The target is a DUF5666 domain-containing protein from an Acidobacteriota bacterium.

Target sequence: MTRTLTAALVAVLTAGAAYAHHSYGAYYENQTITIEGTLETIRFANPHVIMTLRTDAQQLYTLEWQNLVQLRHGNVGPTTLKAGDRIVVIGSPPRDPSSHMITLLREISRPSDGWRWRRTTRQ

Starting nanobody, numbered sequentially like the target: QVQLVESGGGLVQAGGSLRLSCAVSGRTVSSYAMGWFRQAPGKEREFVAGILRTSSRPYVADSAKGRFTISRDNAKNSVYLQMDSLKPEDTALYYCAALRDGIIINGPLDEYTAYWGQGTQVTVSS

Co-folded model of the target and the binder:
């Protein structure tokens, strides 16, 4: 009973903190994980473009990308990536691996056509 | 149960070459992203090279770029680390690792590592 209540409280607090860009404490901000999978969904909207990626192990990851202004400056639009694309993504892994959320994306590549996006140092 | 067995270590003179092997049992090698890590005495374990499950794109630490090559052989269920132009600072215990979902380049890896091998010693003399 008490462990369940504590877990629920922590999950709520960490979810709120994980959203704000200046509140990346739930992540290893100076670390990267490189994962590969098939893009399932993309919601191209503010405040962050959100994607889901399914690995070959059938694990679904949620990827938090940049906002629309930032992505437009990087020549990324709503049709740049689509469901079914196989991509390789580099970003900051969560401290709790079971959250399966990756943020602070540094690079996305699509091997099929050589397309690549890289995070600029200006934010 | 998955087991990783490294081999191919030894003593070699600077400038020489070694090929490390990591034999995987219990699962196919393509079930994991695979990595090589090393630990010198008194130092933290560090990333050397990694390879994704289905992509053959290698990831190599800056200290080893141009000198080390990682590869996978699905038929032999193995991962290899070709080490060329070896230097005394490459002396370490080298570990193969099966990584849960991807390659972790910096920092501790326990929560993202499914299995570790026992390691193979590489000693590079000047």
């Amino acid at each position: 009973m008490t462990r369940t209540l504590t877990a629920a409280l922590v999950a709520v607090l960490t979810a709120g903190a994980a959203y704000a860009h200046h509140s990346y404490g739930a992540y290893y901000e100076n670390q990267t994980i490189t994962i590969e999978g098939t893009l399932e969904t993309i919601r191209f909207a503010n405040p962050h473009v959100i994607m889901t990626l399914r690995t070959d192990a059938q694990q679904l990851y949620t990827l938090e990308w940049q906002n629309l202004v930032q992505l437009r400056h990087g020549n990324v639009g709503p049709t740049t990536l689509k469901a079914g694309d196989r991509i390789v993504v580099i970003g900051s892994p969560p401290r709790d691996p079971s959250s399966h959320m990756i943020t602070l994306l540094r690079e996305i590549s699509r091997p099929s056509d050589g397309w690549r996006w890289r995070r600029t140092t200006r934010q | 149960q998955v087991q990783l067995v490294e081999s191919g270590g030894g003593l070699v003179q600077a400038g020489g070459s070694l090929r490390l092997s990591c034999a995987v049992s219990g699962r196919t090698v393509s079930s994991y992203a695979m990595g090589w890590f090393r630990q010198a005495p008194g130092k933290e374990r560090e990333f050397v090279a990694g390879i994704l499950r289905t992509s053959s794109r290698p990831y190599v630490a800056d200290s080893a770029k141009g000198r080390f090559t990682i590869s996978r052989d699905n038929a032999k269920n193995s991962v290899y680390l070709q080490m060329d132009s070896l230097k005394p600072e490459d002396t370490a215990l080298y570990y193969c690792a099966a990584l849960r979902d991807g390659i972790i380049i910096n920092g501790p890896l326990d929560e993202y590592t499914a299995y570790w091998g026992q390691g193979t010693q590489v000693t590079v003399s000047s």

All structures and binding outcomes here are computed rather than measured.

## Variant 1

I104->N + N106->Y replaces CDR3 residues that graze target T32 and I33 (I104) and Q31 (N106). Predicted binding trails far behind that of the template, the best design so far. No reliable pose emerges, leaving the cause unclear.

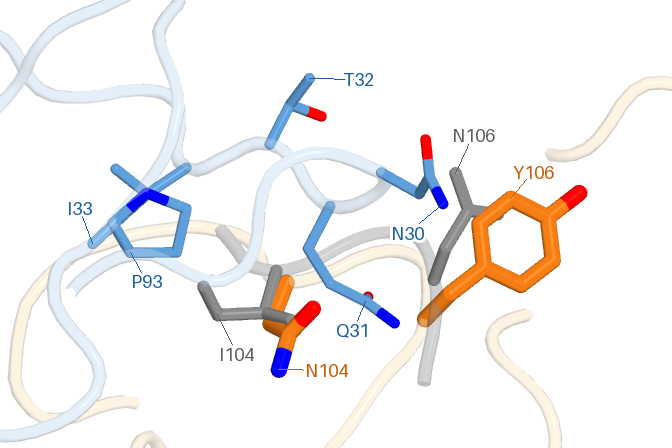
N106->Y + I104->N laid onto the earlier pose near target Q31, T32 and I33, with old side chains gray, new ones orange and target residues blue. The close-ups each come from a single predicted structure, whose polar contacts are dashed; the text counts only contacts that most of the models share.

## Variant 2

Binder G102 and G107 lightly touch target T34 and Q31, respectively. G102->K + G107->S is expected to lower affinity. S107 hydrogen-bonds to Q31, but binder L52 leaves target T34 and V88, suggesting that the added side chains shift the fit.

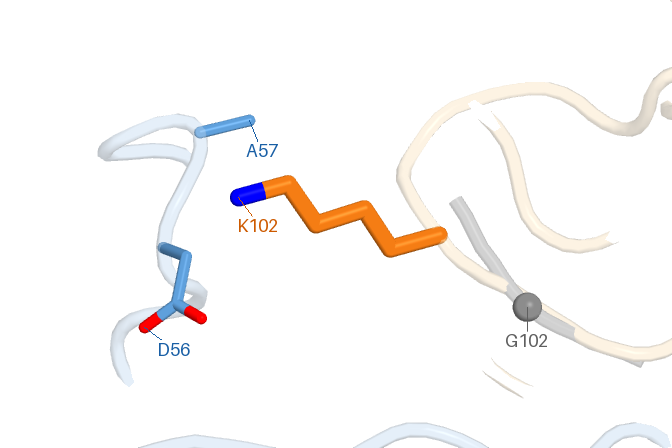
G102->K near target D56 and A57, with the old binder laid onto the new pose.

## Variant 3

S55->H + D101->S alters a CDR2 serine grazing target E36 and a CDR3 aspartate hydrogen-bonded to target Y61. The variant is thought to be much less able to bind. Its placement is uncertain, though losing the aspartate may contribute.

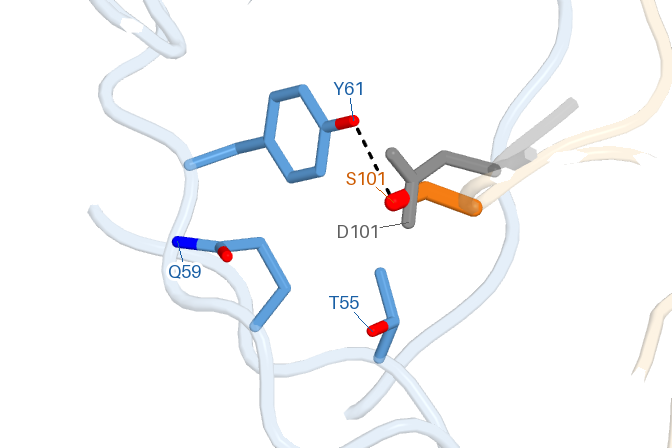
D101->S near target T55, Q59 and Y61.

## Variant 4

D101->A + N106->S again changes the partner of target Y61, along with a light contact to target Q31. The binder is predicted to grip more loosely than the template. S106 still grazes Q31, while alanine's methyl group cannot hydrogen-bond to Y61, a plausible cost.

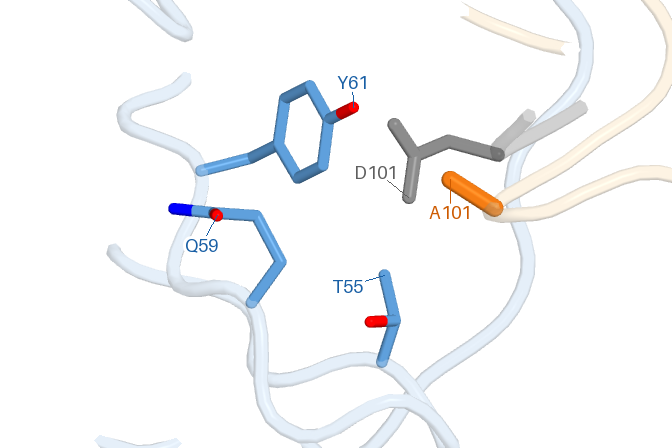
D101->A near target T55, Q59 and Y61.

## Variant 5

Binder S55 brushes target E36, while E111 hydrogen-bonds to target Y28 and rests against P97. Adding S55->G + E111->G should weaken predicted binding. G55 makes no lasting contact and G111 only skims P97, so the lost Y28 bond may matter in this template.

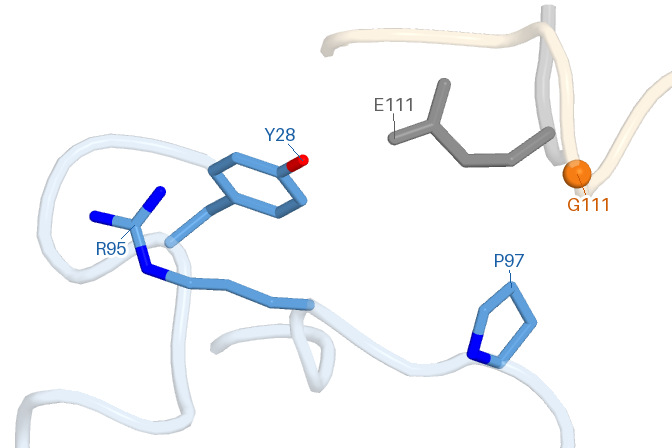
E111->G near target Y28, R95 and P97.

## Variant 6

Y59->K + D101->N replaces a CDR2 ring lying against target T34 and the aspartate bonded to target Y61. Computed binding falls short of the template's. K59 lies against target I90 instead, and N101 loses the hydrogen bond. The tyrosine hydroxyl may prefer a charged acceptor to a neutral amide.

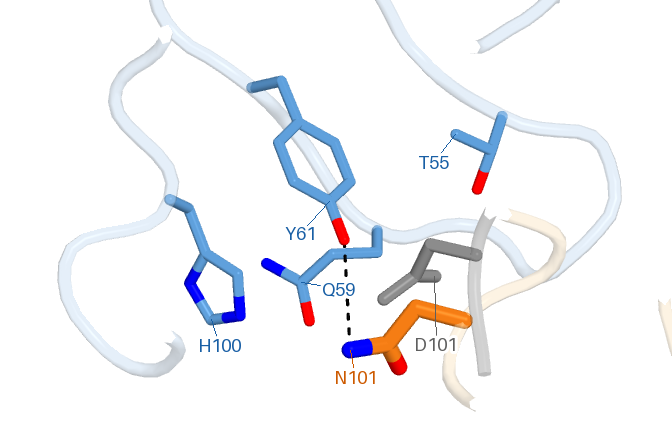
D101->N near target T55, Q59, Y61 and H100.

## Variant 7

Binder E111 contacts target Y28 and P97, while Y112 sits against I33, P93 and P97 and hydrogen-bonds to the P94 backbone. E111->N + Y112->I is expected to reduce affinity. N111 keeps only P97, and I112 disengages. Isoleucine probably cannot span this nonpolar patch as an aromatic ring does.

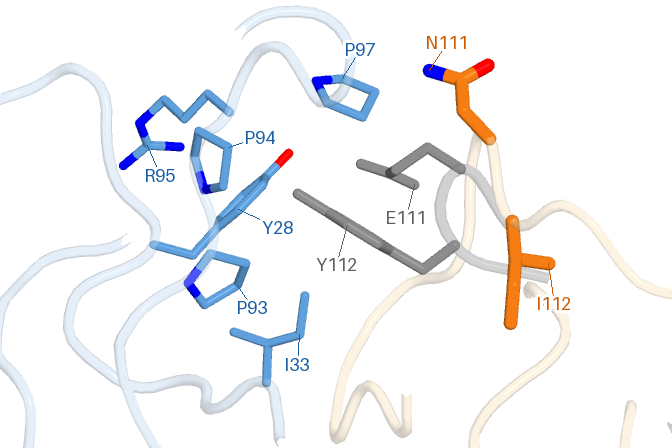
E111->N + Y112->I near target Y28, I33, P93, P94 and P97.

## Variant 8

R53->N + Y59->L changes CDR2 residues resting against target D56 and T34, respectively. The variant is thought to be less able to bind. L59 retains T34, but N53 only brushes E36 and D56. A long, positive side chain may better suit this acidic spot, though leucine could also contribute.

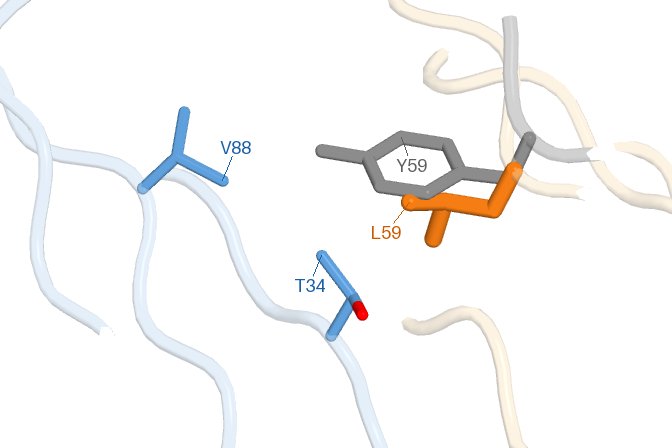
Y59->L near target T34 and V88.

## Variant 9

Binder R57 forms a salt bridge with target E107 but lies near the like-charged R116, and P108 grazes target Q31. With R57->I + P108->N, the binder is predicted to grip far more tightly, and this becomes the template.

I57 lightly touches target V88 and P111, and N108 hydrogen-bonds to Q31. Binder R53, T54 and S55 gain hydrogen bonds to target E36, while I104 and N106 now pair backbone to backbone with target T34 and T32. Relieving charge repulsion and replacing a proline that cannot donate hydrogen bonds may both help the loops settle along this strand.

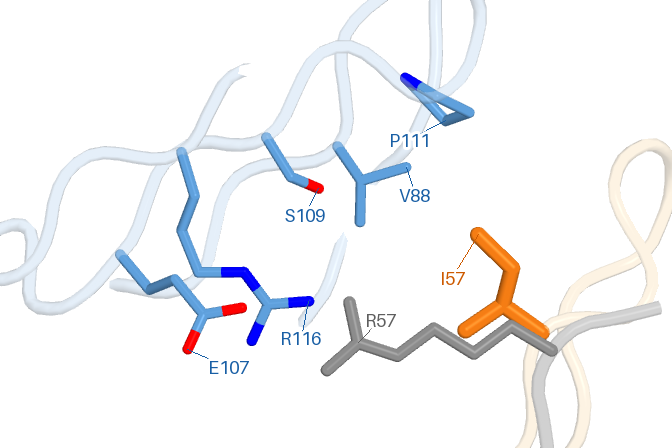
R57->I near target V88, E107, P111 and R116.

## Variant 10

I104->L + N106->V changes the residues whose backbones pair with target T34 and T32. It should make predicted binding much weaker. The pairing persists and both new side chains meet the threonines, but binder R53 loses its backbone bond to target E36. These modest changes do not readily explain so large a drop.

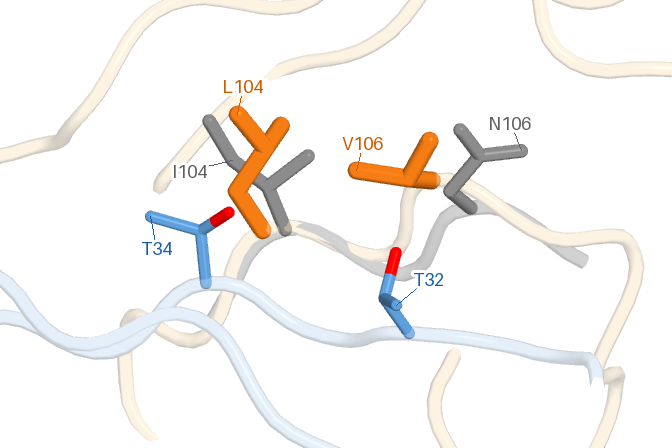
I104->L + N106->V near target T32 and T34.

## Variant 11

Y32->F + L109->V alters a CDR1 residue with no lasting target contact and a CDR3 leucine lying against target Y28, Q31 and P93. Predicted binding surpasses the template's, and both substitutions are carried forward. Neither new residue steadily touches the target, and binder I105 replaces Y112 against P93. The benefit may be indirect, through loop shape.

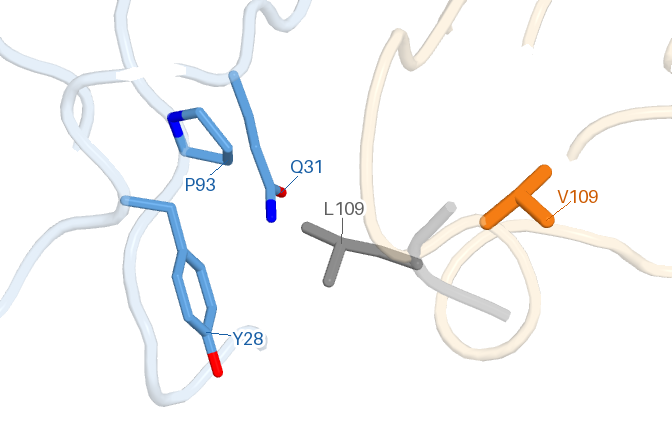
L109->V near target Y28, Q31 and P93.

## Variant 12

Binder I105 and Y112 both rest against target I33, and also reach P93 and P97, respectively. I105->V + Y112->N is expected to lower affinity sharply. No dependable pose is found. Shrinking both side chains and making one polar probably leaves this hydrophobic patch poorly covered.

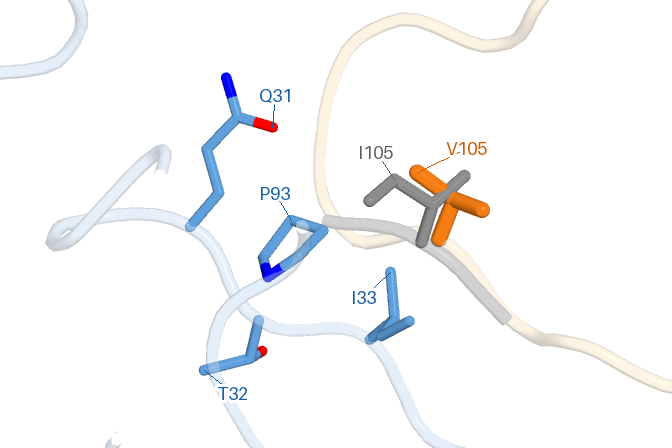
I105->V near target Q31, T32, I33 and P93.

## Variant 13

G102->S + I105->Y enlarges a glycine skimming target T34 and the isoleucine against target I33 and P93. The variant is thought to be far less able to bind. S102 pairs with the target E36 backbone, and Y105 hydrogen-bonds to Q31 but leaves I33. Binder R53 and N108 lose their bonds to E36 and Q31, so the new contacts appear to displace existing ones.

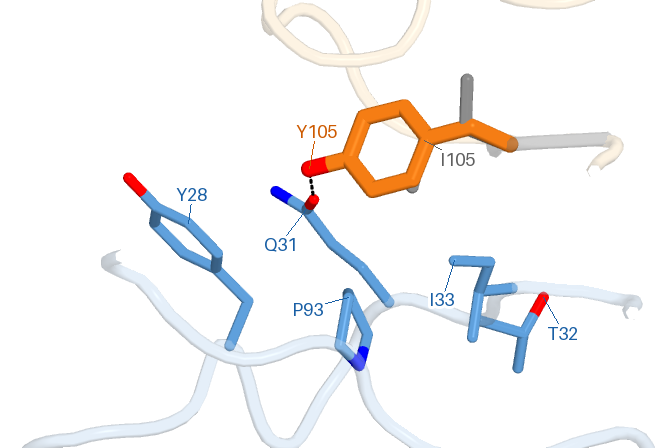
I105->Y near target Y28, Q31, I33 and P93.

## Variant 14

Binder I103 lies against target I33 and I35, and E111 now rests only against P97. With I103->V + E111->G, the modelled grip is tighter, and this becomes the template.

V103 keeps both isoleucines and adds target Y61, while binder D101 gains a backbone hydrogen bond to target T55. The smaller valine may let CDR3 seat more closely. G111 merely grazes P97, but unlike in variant 5, the glutamate had no Y28 bond to lose.

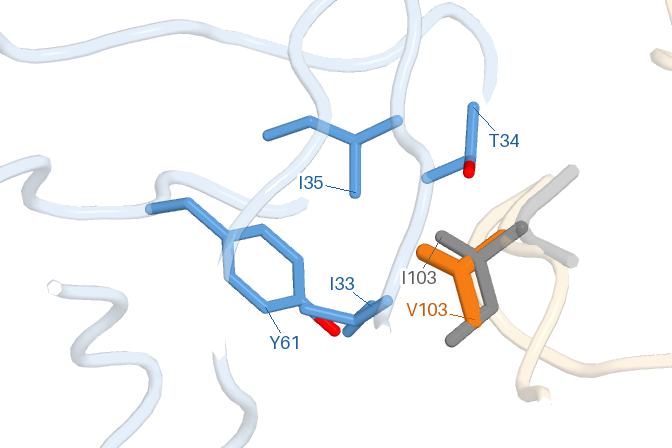
I103->V near target I33, I35 and Y61.

## Variant 15

Binder S55 hydrogen-bonds to target E36, and V103 nestles against I33, I35 and Y61. Adding S55->R + V103->P should greatly weaken predicted binding. The model cannot place this variant reliably. Proline may distort the segment that pairs with the target strand, and arginine may be too bulky despite its complementary charge.

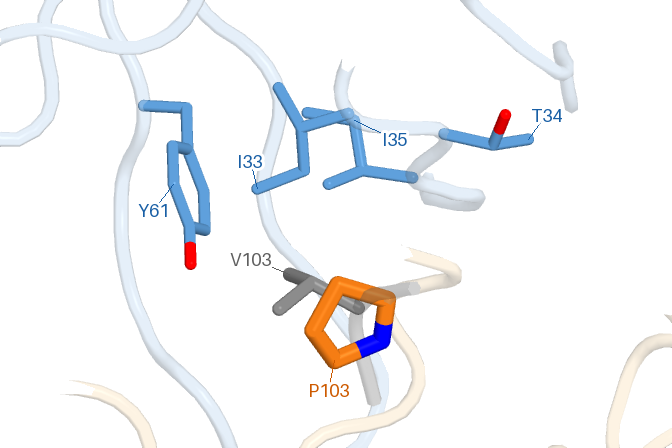
V103->P near target I33, I35 and Y61.

## Variant 16

G107->R + N108->I replaces a glycine brushing target Q31 and an asparagine hydrogen-bonded to target Y28 and, through the backbone, Q31. Computed binding trails far behind the template's. R107 lies against Q31, but I108 detaches and binder I105 moves from target I33 to P93. Losing the polar amide and the flexible glycine could each unseat the loop.

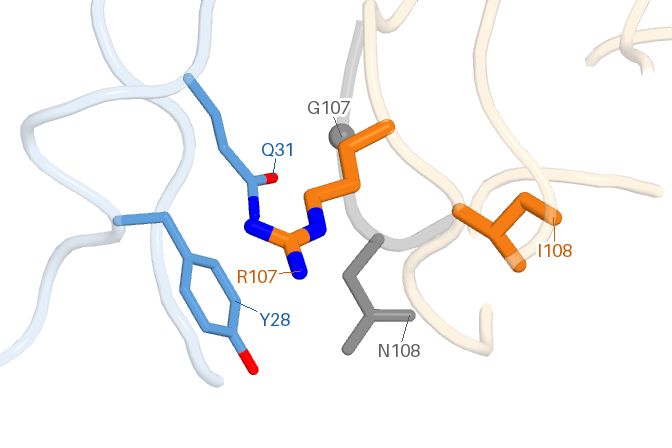
N108->I + G107->R near target Y28 and Q31.

## Variant 17

Binder T54 and S55 both hydrogen-bond to target E36, and T54 also bonds to D56. T54->I + S55->N is expected to lower affinity. I54 merely rests against D56, and N55 keeps a bond to E36, but their backbone bonds disappear. Although binder R53 gains a salt bridge with D56, small hydroxyl side chains seem to fit these acids better.

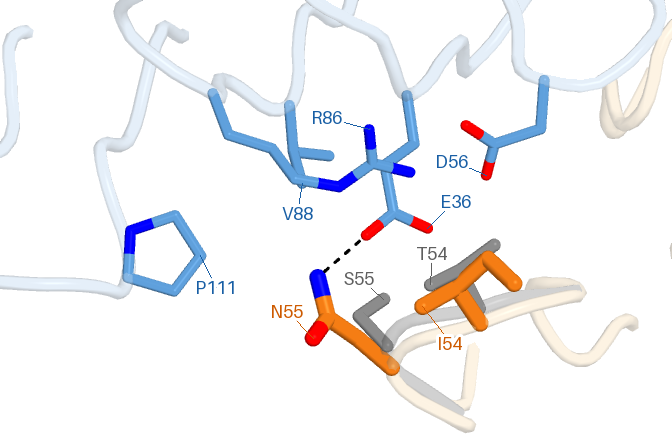
T54->I + S55->N near target E36 and D56.

## Variant 18

V103->T + I104->F changes the valine against target I33, I35 and Y61 and the isoleucine paired with target T34. The variant is thought to be much less able to bind. Both positions keep their contacts, but binder R53 loses its backbone bond to target E36 and I105 leaves I33. A hydroxyl in a nonpolar site, or a bulky ring beside the strand, may be responsible.

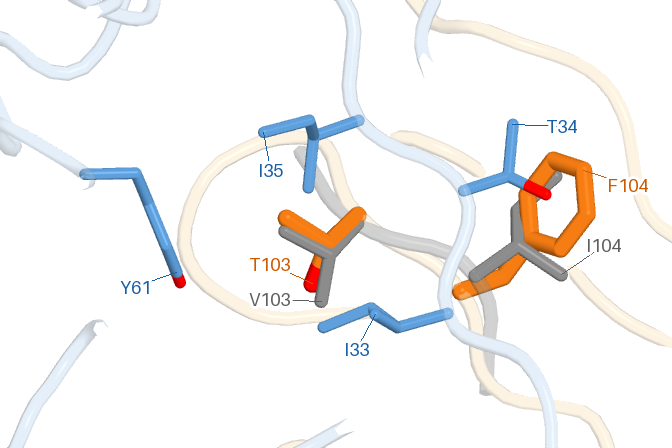
V103->T + I104->F near target I33, T34, I35 and Y61.

## Final design

Variant 14 is the best overall, carrying Y32->F + R57->I + I103->V + P108->N + L109->V + E111->G. It is predicted to bind far better than the starting nanobody, with a confidently modelled interface.

Final sequence: QVQLVESGGGLVQAGGSLRLSCAVSGRTVSSFAMGWFRQAPGKEREFVAGILRTSSIPYVADSAKGRFTISRDNAKNSVYLQMDSLKPEDTALYYCAALRDGVIINGNVDGYTAYWGQGTQVTVSS

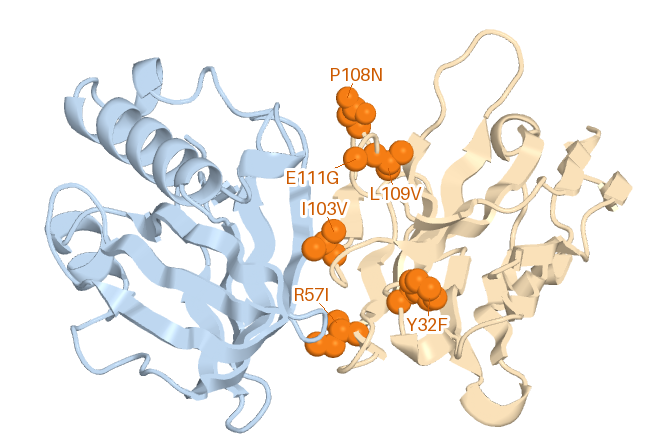
The final complex, with the target pale blue, the binder pale orange and side chains that differ from the start as orange spheres.

## What the predictions favor

The predictions favor a CDR3 that runs along the target strand, with binder I104 and N106 pairing through their backbones with T32 and T34. Compact aliphatic residues at binder 103 and 105 and aromatic Y112 cover the nonpolar surface around target I33, I35 and P97. On either side, binder D101 hydrogen-bonds to target Y61 and N108 to Y28 and Q31.

In CDR2, the favored arrangement is R53 with small hydroxyl-bearing T54 and S55 at target E36 and D56, and L52 and Y59 against T34. A neutral residue at binder 57 appears preferable to arginine near target R116.

Substitutions were tested in pairs, so individual preferences remain inferences. The predictions argue against enlarging binder G102 or G107, replacing D101, I104 or N106, putting polar residues or proline on the hydrophobic patch, and gaining new contacts at the expense of the backbone bonds to target E36.